# Antibody substitutions against a Polaromonas glutathione peroxidase

The antibody Fv covered a surface made mostly of loops on its target, a glutathione peroxidase from Polaromonas. Exposed tyrosines and prolines lay there beside a loop rich in lysine and arginine.

Target sequence: MNETPQIPPLPDRLSIDPRSPYHMAAVFEHDVCIRLKDKERLDVYEYCISEGWVKVPAGKSLDRKGYPLLIKLTGKVEAFYR

Starting Fv: VH: QVQLQQSRAELARPGASVKMSCKASGYTRSRKLIQWVKQRPGQALEWIGYIEIGIGYTKNNQKFKDKATLTADKSSSTAYMQLSSLTSDDSAVYYCARREDDNIYWGQGTTLTVSS VL: DIVLTQSPAILSVTPGDSVSLSCRASQSIDDKLHWYQQRSHESPRLLITYADELASGIPSRFSGNGSGTDFTLNINSVETEDFGMYFCQQVKELPYTFGGGTKLEIK

Binder residues are marked HC (heavy chain) or LC (light chain) and numbered sequentially along each chain; unmarked residues are the target's. Initially the HC covered I16, R19, Y45, Y67 and P68, while the LC followed the loop from K60 to G66. Every structure and effect described here came from computation, not measurement.

## LC K32R and LC V91I

Computed binding went up sharply with LC K32R and LC V91I. The old side chains had only grazed R64 and L62, respectively; now LC R32 packed against R64 and LC I91 against G66. Arginines can stack despite their shared charge, and isoleucine adds a carbon, so either may have improved the fit. This mutant became the current lead.

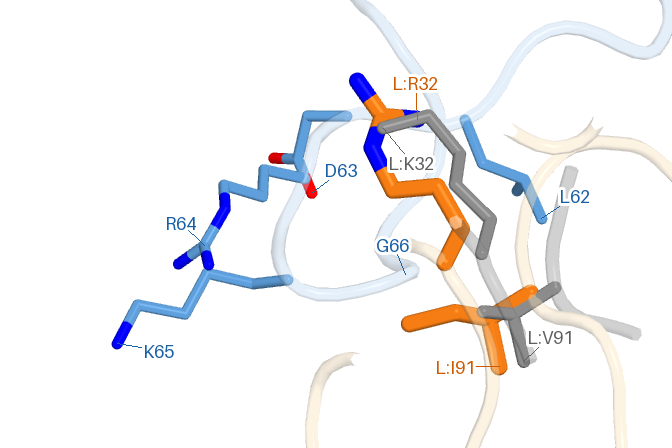
LC V91I and LC K32R beside target L62 to G66, with old side chains gray, new ones orange and target residues blue. The close-ups each come from a single predicted structure, whose polar contacts are dashed; the text follows the consensus of the predictions, so the two can differ.

## HC L33D and LC L94W

Pairing HC L33D with LC L94W lowered predicted affinity. HC L33 had rested on Y67, which the aspartate scarcely reached, probably a poor trade of nonpolar packing for charge. LC W94 kept the leucine's contacts with K60 and L62 and added P68, while HC Y50 left P68 and hydrogen-bonded to Y45.

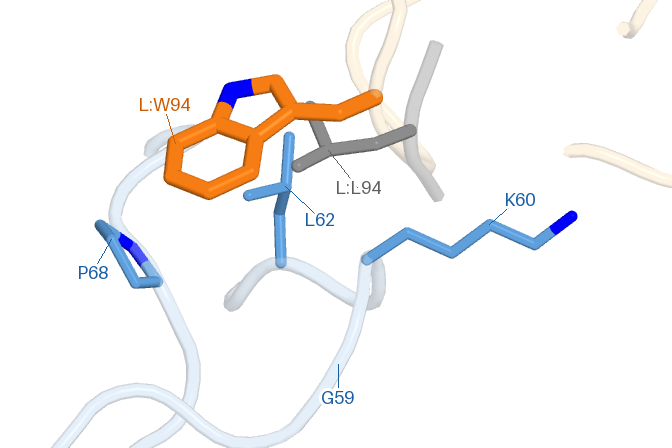
LC L94W with target G59, K60, L62 and P68.

## HC R99P and LC L94W

The predicted effect of HC R99P with LC L94W was strongly negative. Proline contacted G66 and Y67 but could not replace the arginine's hydrogen bond to the K65 backbone. This time LC W94 also lost L62 and the backbone hydrogen bond to K60, so the tryptophan's fit seemed to depend on its surroundings.

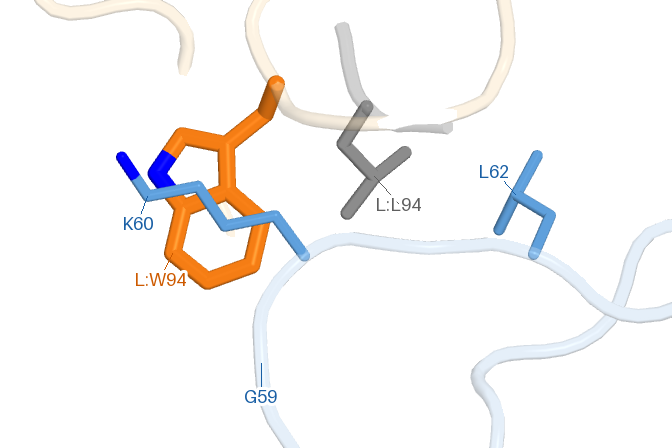
LC L94W with target G59, K60 and L62.

## HC R31V and LC E93Y

HC R31V with LC E93Y was predicted to be highly deleterious. The arginine had lain across I16, Y45 and Y67; the shorter valine touched I16, D17 and Y67 but missed Y45, as did HC Y57 in this mutant. LC E93 had packed against K60, which the tyrosine merely brushed.

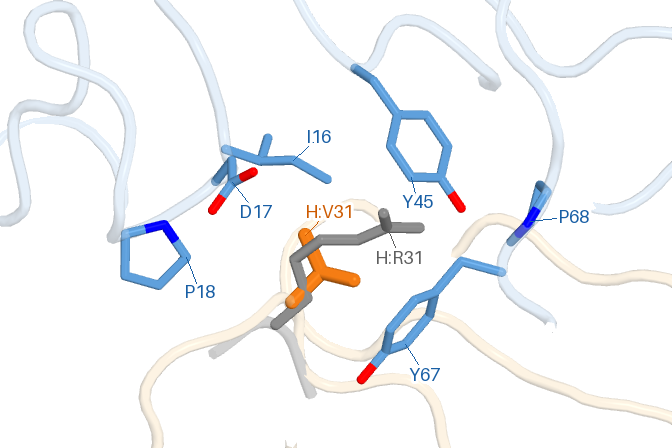
HC R31V with target I16, D17, Y45 and Y67.

## HC R31E and LC D31G

With HC R31E and LC D31G, the Fv was far less likely to bind, by the model, and could not be placed reliably. The substitutions reversed the charge lying over I16, Y45 and Y67 and removed the carboxylate that had paired with R64. Either could have been costly.

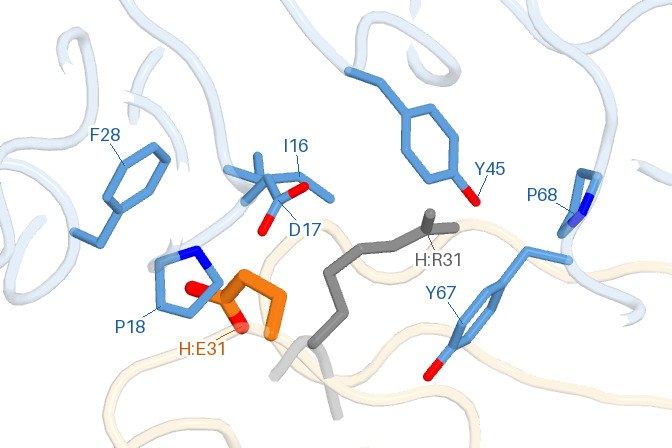
HC R31E, laid onto the lead's pose, near target I16, D17, Y45 and Y67.

## LC Y50W and LC L94T

Computed binding fell steeply for LC Y50W plus LC L94T. The tryptophan kept the tyrosine's contact with R64 but lost K65, and the smaller threonine held K60 but lost L62. LC R32 and LC I91 also came away from R64 and G66. New backbone hydrogen bonds to G59 and K60 apparently did not compensate.

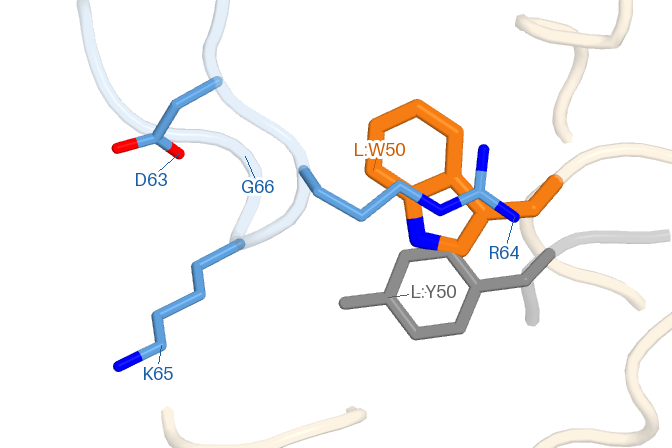
LC Y50W beside target D63 to G66.

## HC R31K and HC D101Q

Predicted affinity was much lower with HC R31K and HC D101Q, and the binding mode was uncertain. Lysine kept the charge but lacked the flat guanidinium that may suit Y45 and Y67. Neutral glutamine could not reproduce the salt bridge from HC D101 to R19.

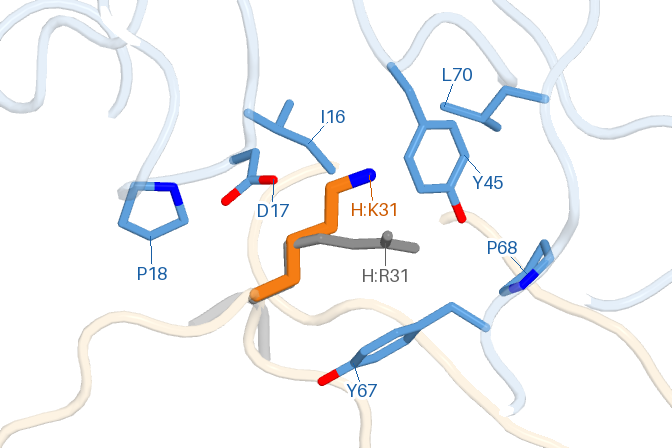
HC R31K, laid onto the lead's pose, near target I16, Y45 and Y67.

## HC L33K and HC D102L

HC L33K and HC D102L together had a large negative predicted effect, leaving no dependable pose. A charge replaced the leucine on Y67, and a hydrocarbon replaced the aspartate paired with K65. Both plausibly mismatched the surface they had faced.

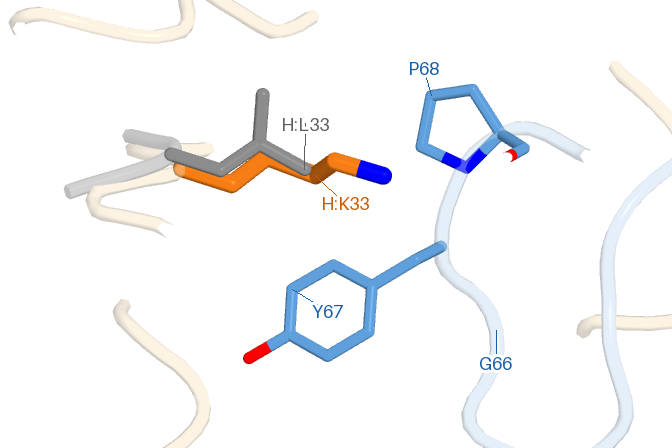
HC L33K, laid onto the lead's pose, near target G66, Y67 and P68.

## HC L33I and LC E93R

The model made binding far less likely for HC L33I with LC E93R, and settled on no convincing complex. Isoleucine preserved the nonpolar character next to Y67, though with different branching. Arginine put a positive charge where glutamate had met K60, making repulsion a reasonable but untested explanation.

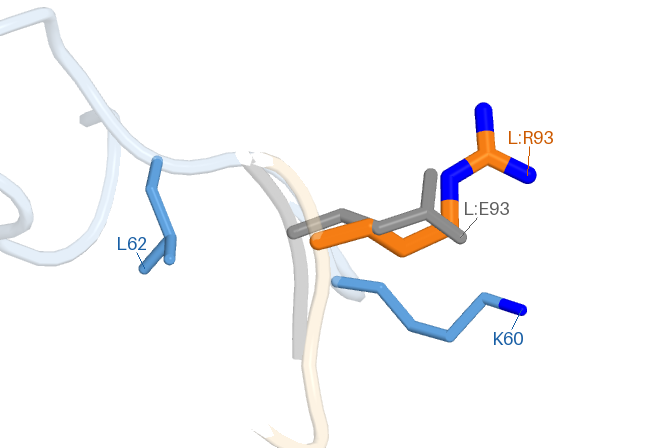
LC E93R, laid onto the lead's pose, near target K60 and L62.

## HC R29G and HC Y50T

Computed binding went down with HC R29G and HC Y50T. Both arginine and glycine at HC 29 only skimmed P18 and R19. The clearer change was at HC 50, where the tyrosine had packed on P68 and threonine found no stable partner, suggesting that the ring's reach mattered.

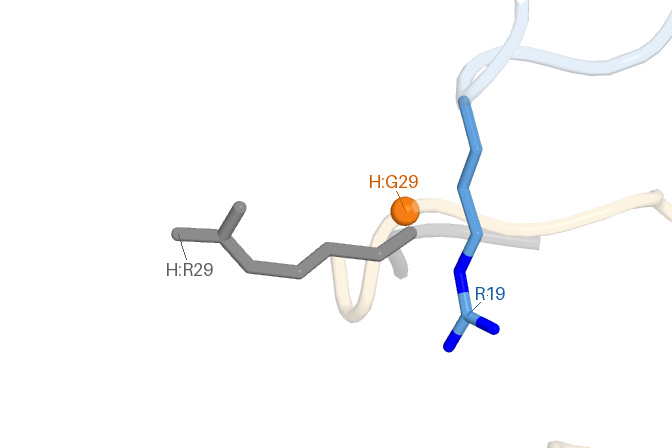
HC R29G beside target R19.

## HC I55P and LC R32L

Combining HC I55P with LC R32L was predicted to be severely deleterious, and no trustworthy pose emerged. The isoleucine had packed on D43 and Y45, and the arginine on R64. Proline may have distorted the HC loop, while leucine offered no guanidinium for stacking.

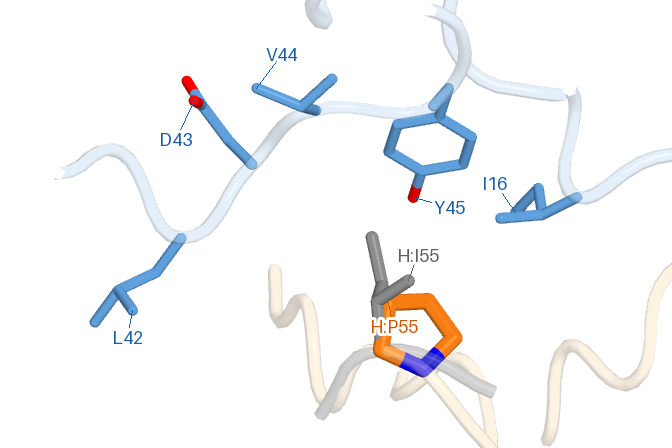
HC I55P, laid onto the lead's pose, near target L42 to Y45.

## HC R99L and LC R32H

For HC R99L with LC R32H, predicted affinity dropped a long way and the placement was unreliable. Leucine could not donate the side-chain hydrogen bond that HC R99 had made to the K65 backbone. Histidine was shorter than the arginine that had reached R64.

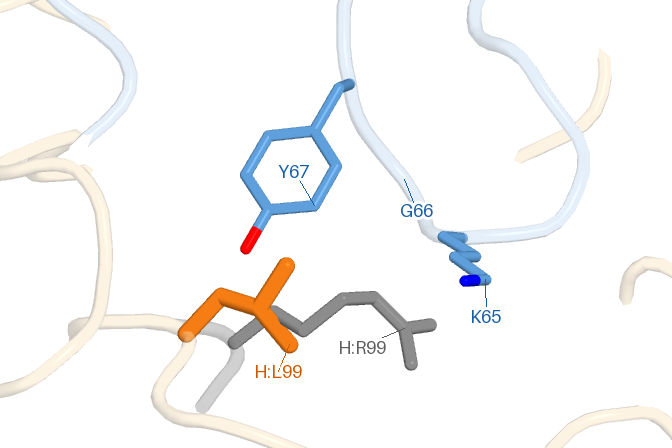
HC R99L with target K65, G66 and Y67.

## HC Y57M and LC R32Y

HC Y57M plus LC R32Y sent computed binding sharply down, again without a credible pose. Flexible methionine replaced a ring that had spanned D43, Y45 and P57, and tyrosine replaced the arginine against R64. The share of each in the loss was unclear.

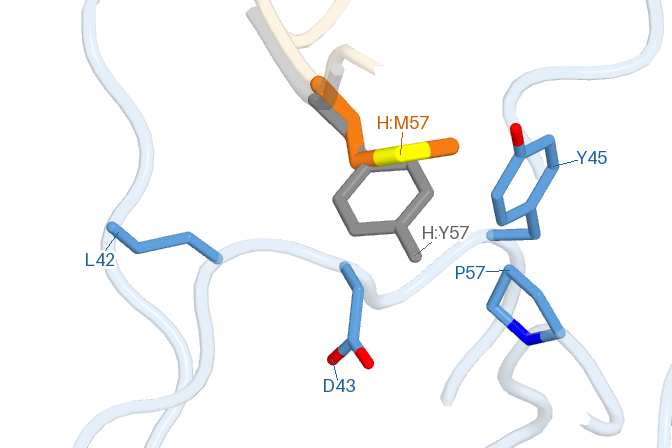
HC Y57M with target L42, D43, Y45 and P57.

## HC Y57I and LC E93W

The predicted effect of HC Y57I with LC E93W was negative. Isoleucine kept D43 and Y45 but exchanged P57 for L42, and neighbouring HC I55 reached F28. LC W93 packed on S61 instead of K60, giving up an acid beside a lysine, which may have contributed.

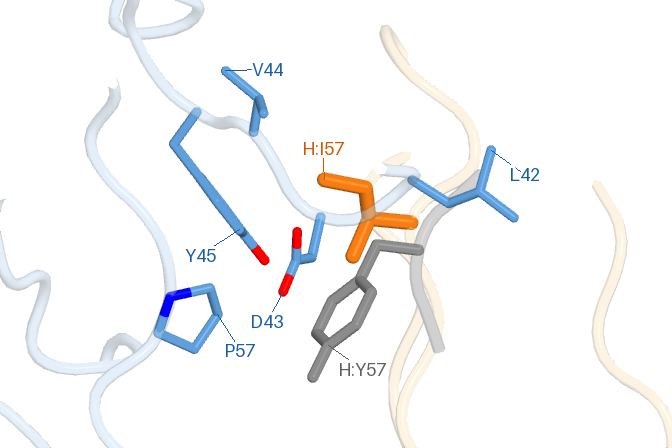
HC Y57I with target L42 to Y45 and P57.

## HC G54L and LC Y96T

HC G54L with LC Y96T was predicted to be beneficial. Glycine had hardly touched F28, whereas leucine packed against its ring. LC T96 made no steady contact, surrendering the tyrosine's packing on L62 and hydrogen bond to the G66 backbone. The new hydrophobic contact was the likelier source of the gain, though neither substitution was tested alone. Both were carried forward.

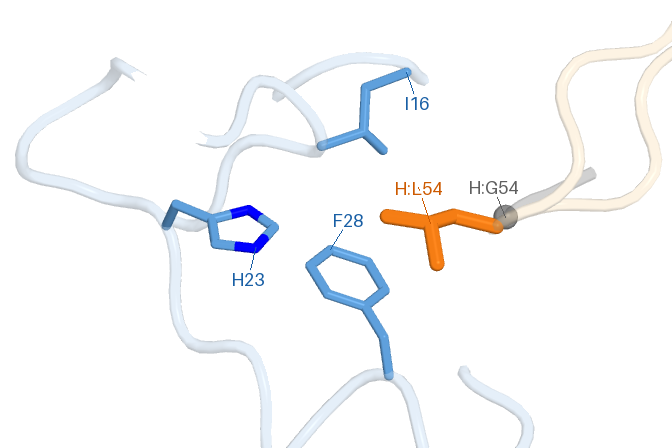
HC G54L with target I16, H23 and F28.

## The final design

That last mutant was the best overall, combining HC G54L with LC K32R, LC V91I and LC Y96T. Its interface was modelled confidently, and its predicted affinity was far higher than at the start.

Final Fv: VH: QVQLQQSRAELARPGASVKMSCKASGYTRSRKLIQWVKQRPGQALEWIGYIEILIGYTKNNQKFKDKATLTADKSSSTAYMQLSSLTSDDSAVYYCARREDDNIYWGQGTTLTVSS VL: DIVLTQSPAILSVTPGDSVSLSCRASQSIDDRLHWYQQRSHESPRLLITYADELASGIPSRFSGNGSGTDFTLNINSVETEDFGMYFCQQIKELPTTFGGGTKLEIK

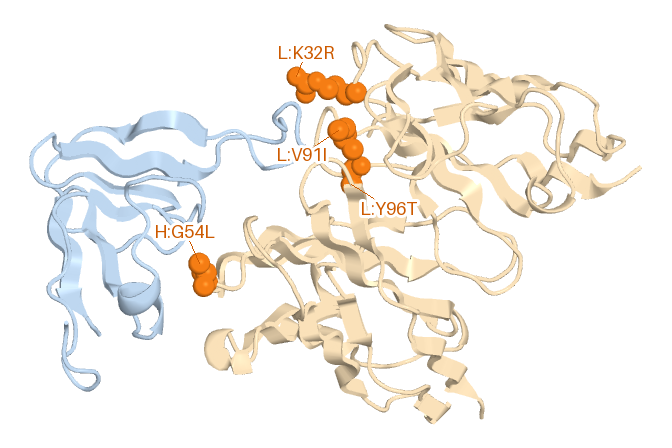
The final complex, with target pale blue, binder pale orange and substituted side chains as orange spheres.

## What the target wanted

Because substitutions came in pairs, preferences at single positions remain inferences. Around Y45, P57, Y67 and P68, the predictions favored broad or nonpolar side chains: arginine at HC 31, leucine at HC 33, isoleucine at HC 55, and tyrosines at HC 50 and HC 57. Leucine at HC 54 extended this coverage to F28.

The basic residues suited acidic partners, with HC D101 at R19, HC D102 at K65, LC E93 at K60, and LC D31 and LC E53 at R64. The K60 to G66 loop also offered backbone hydrogen bonds to HC R99, LC R32, LC Y50 and LC L94, and room for LC I91 against G66. LC R32 belonged to the best design despite lying near the like-charged R64.

The predictions disfavored mutants that removed those acids, put charge at HC 33, or replaced the arginines at HC 31, HC 99 or LC 32. They favored modest additions of reach where the binder had only skimmed the target, with most established contacts left intact.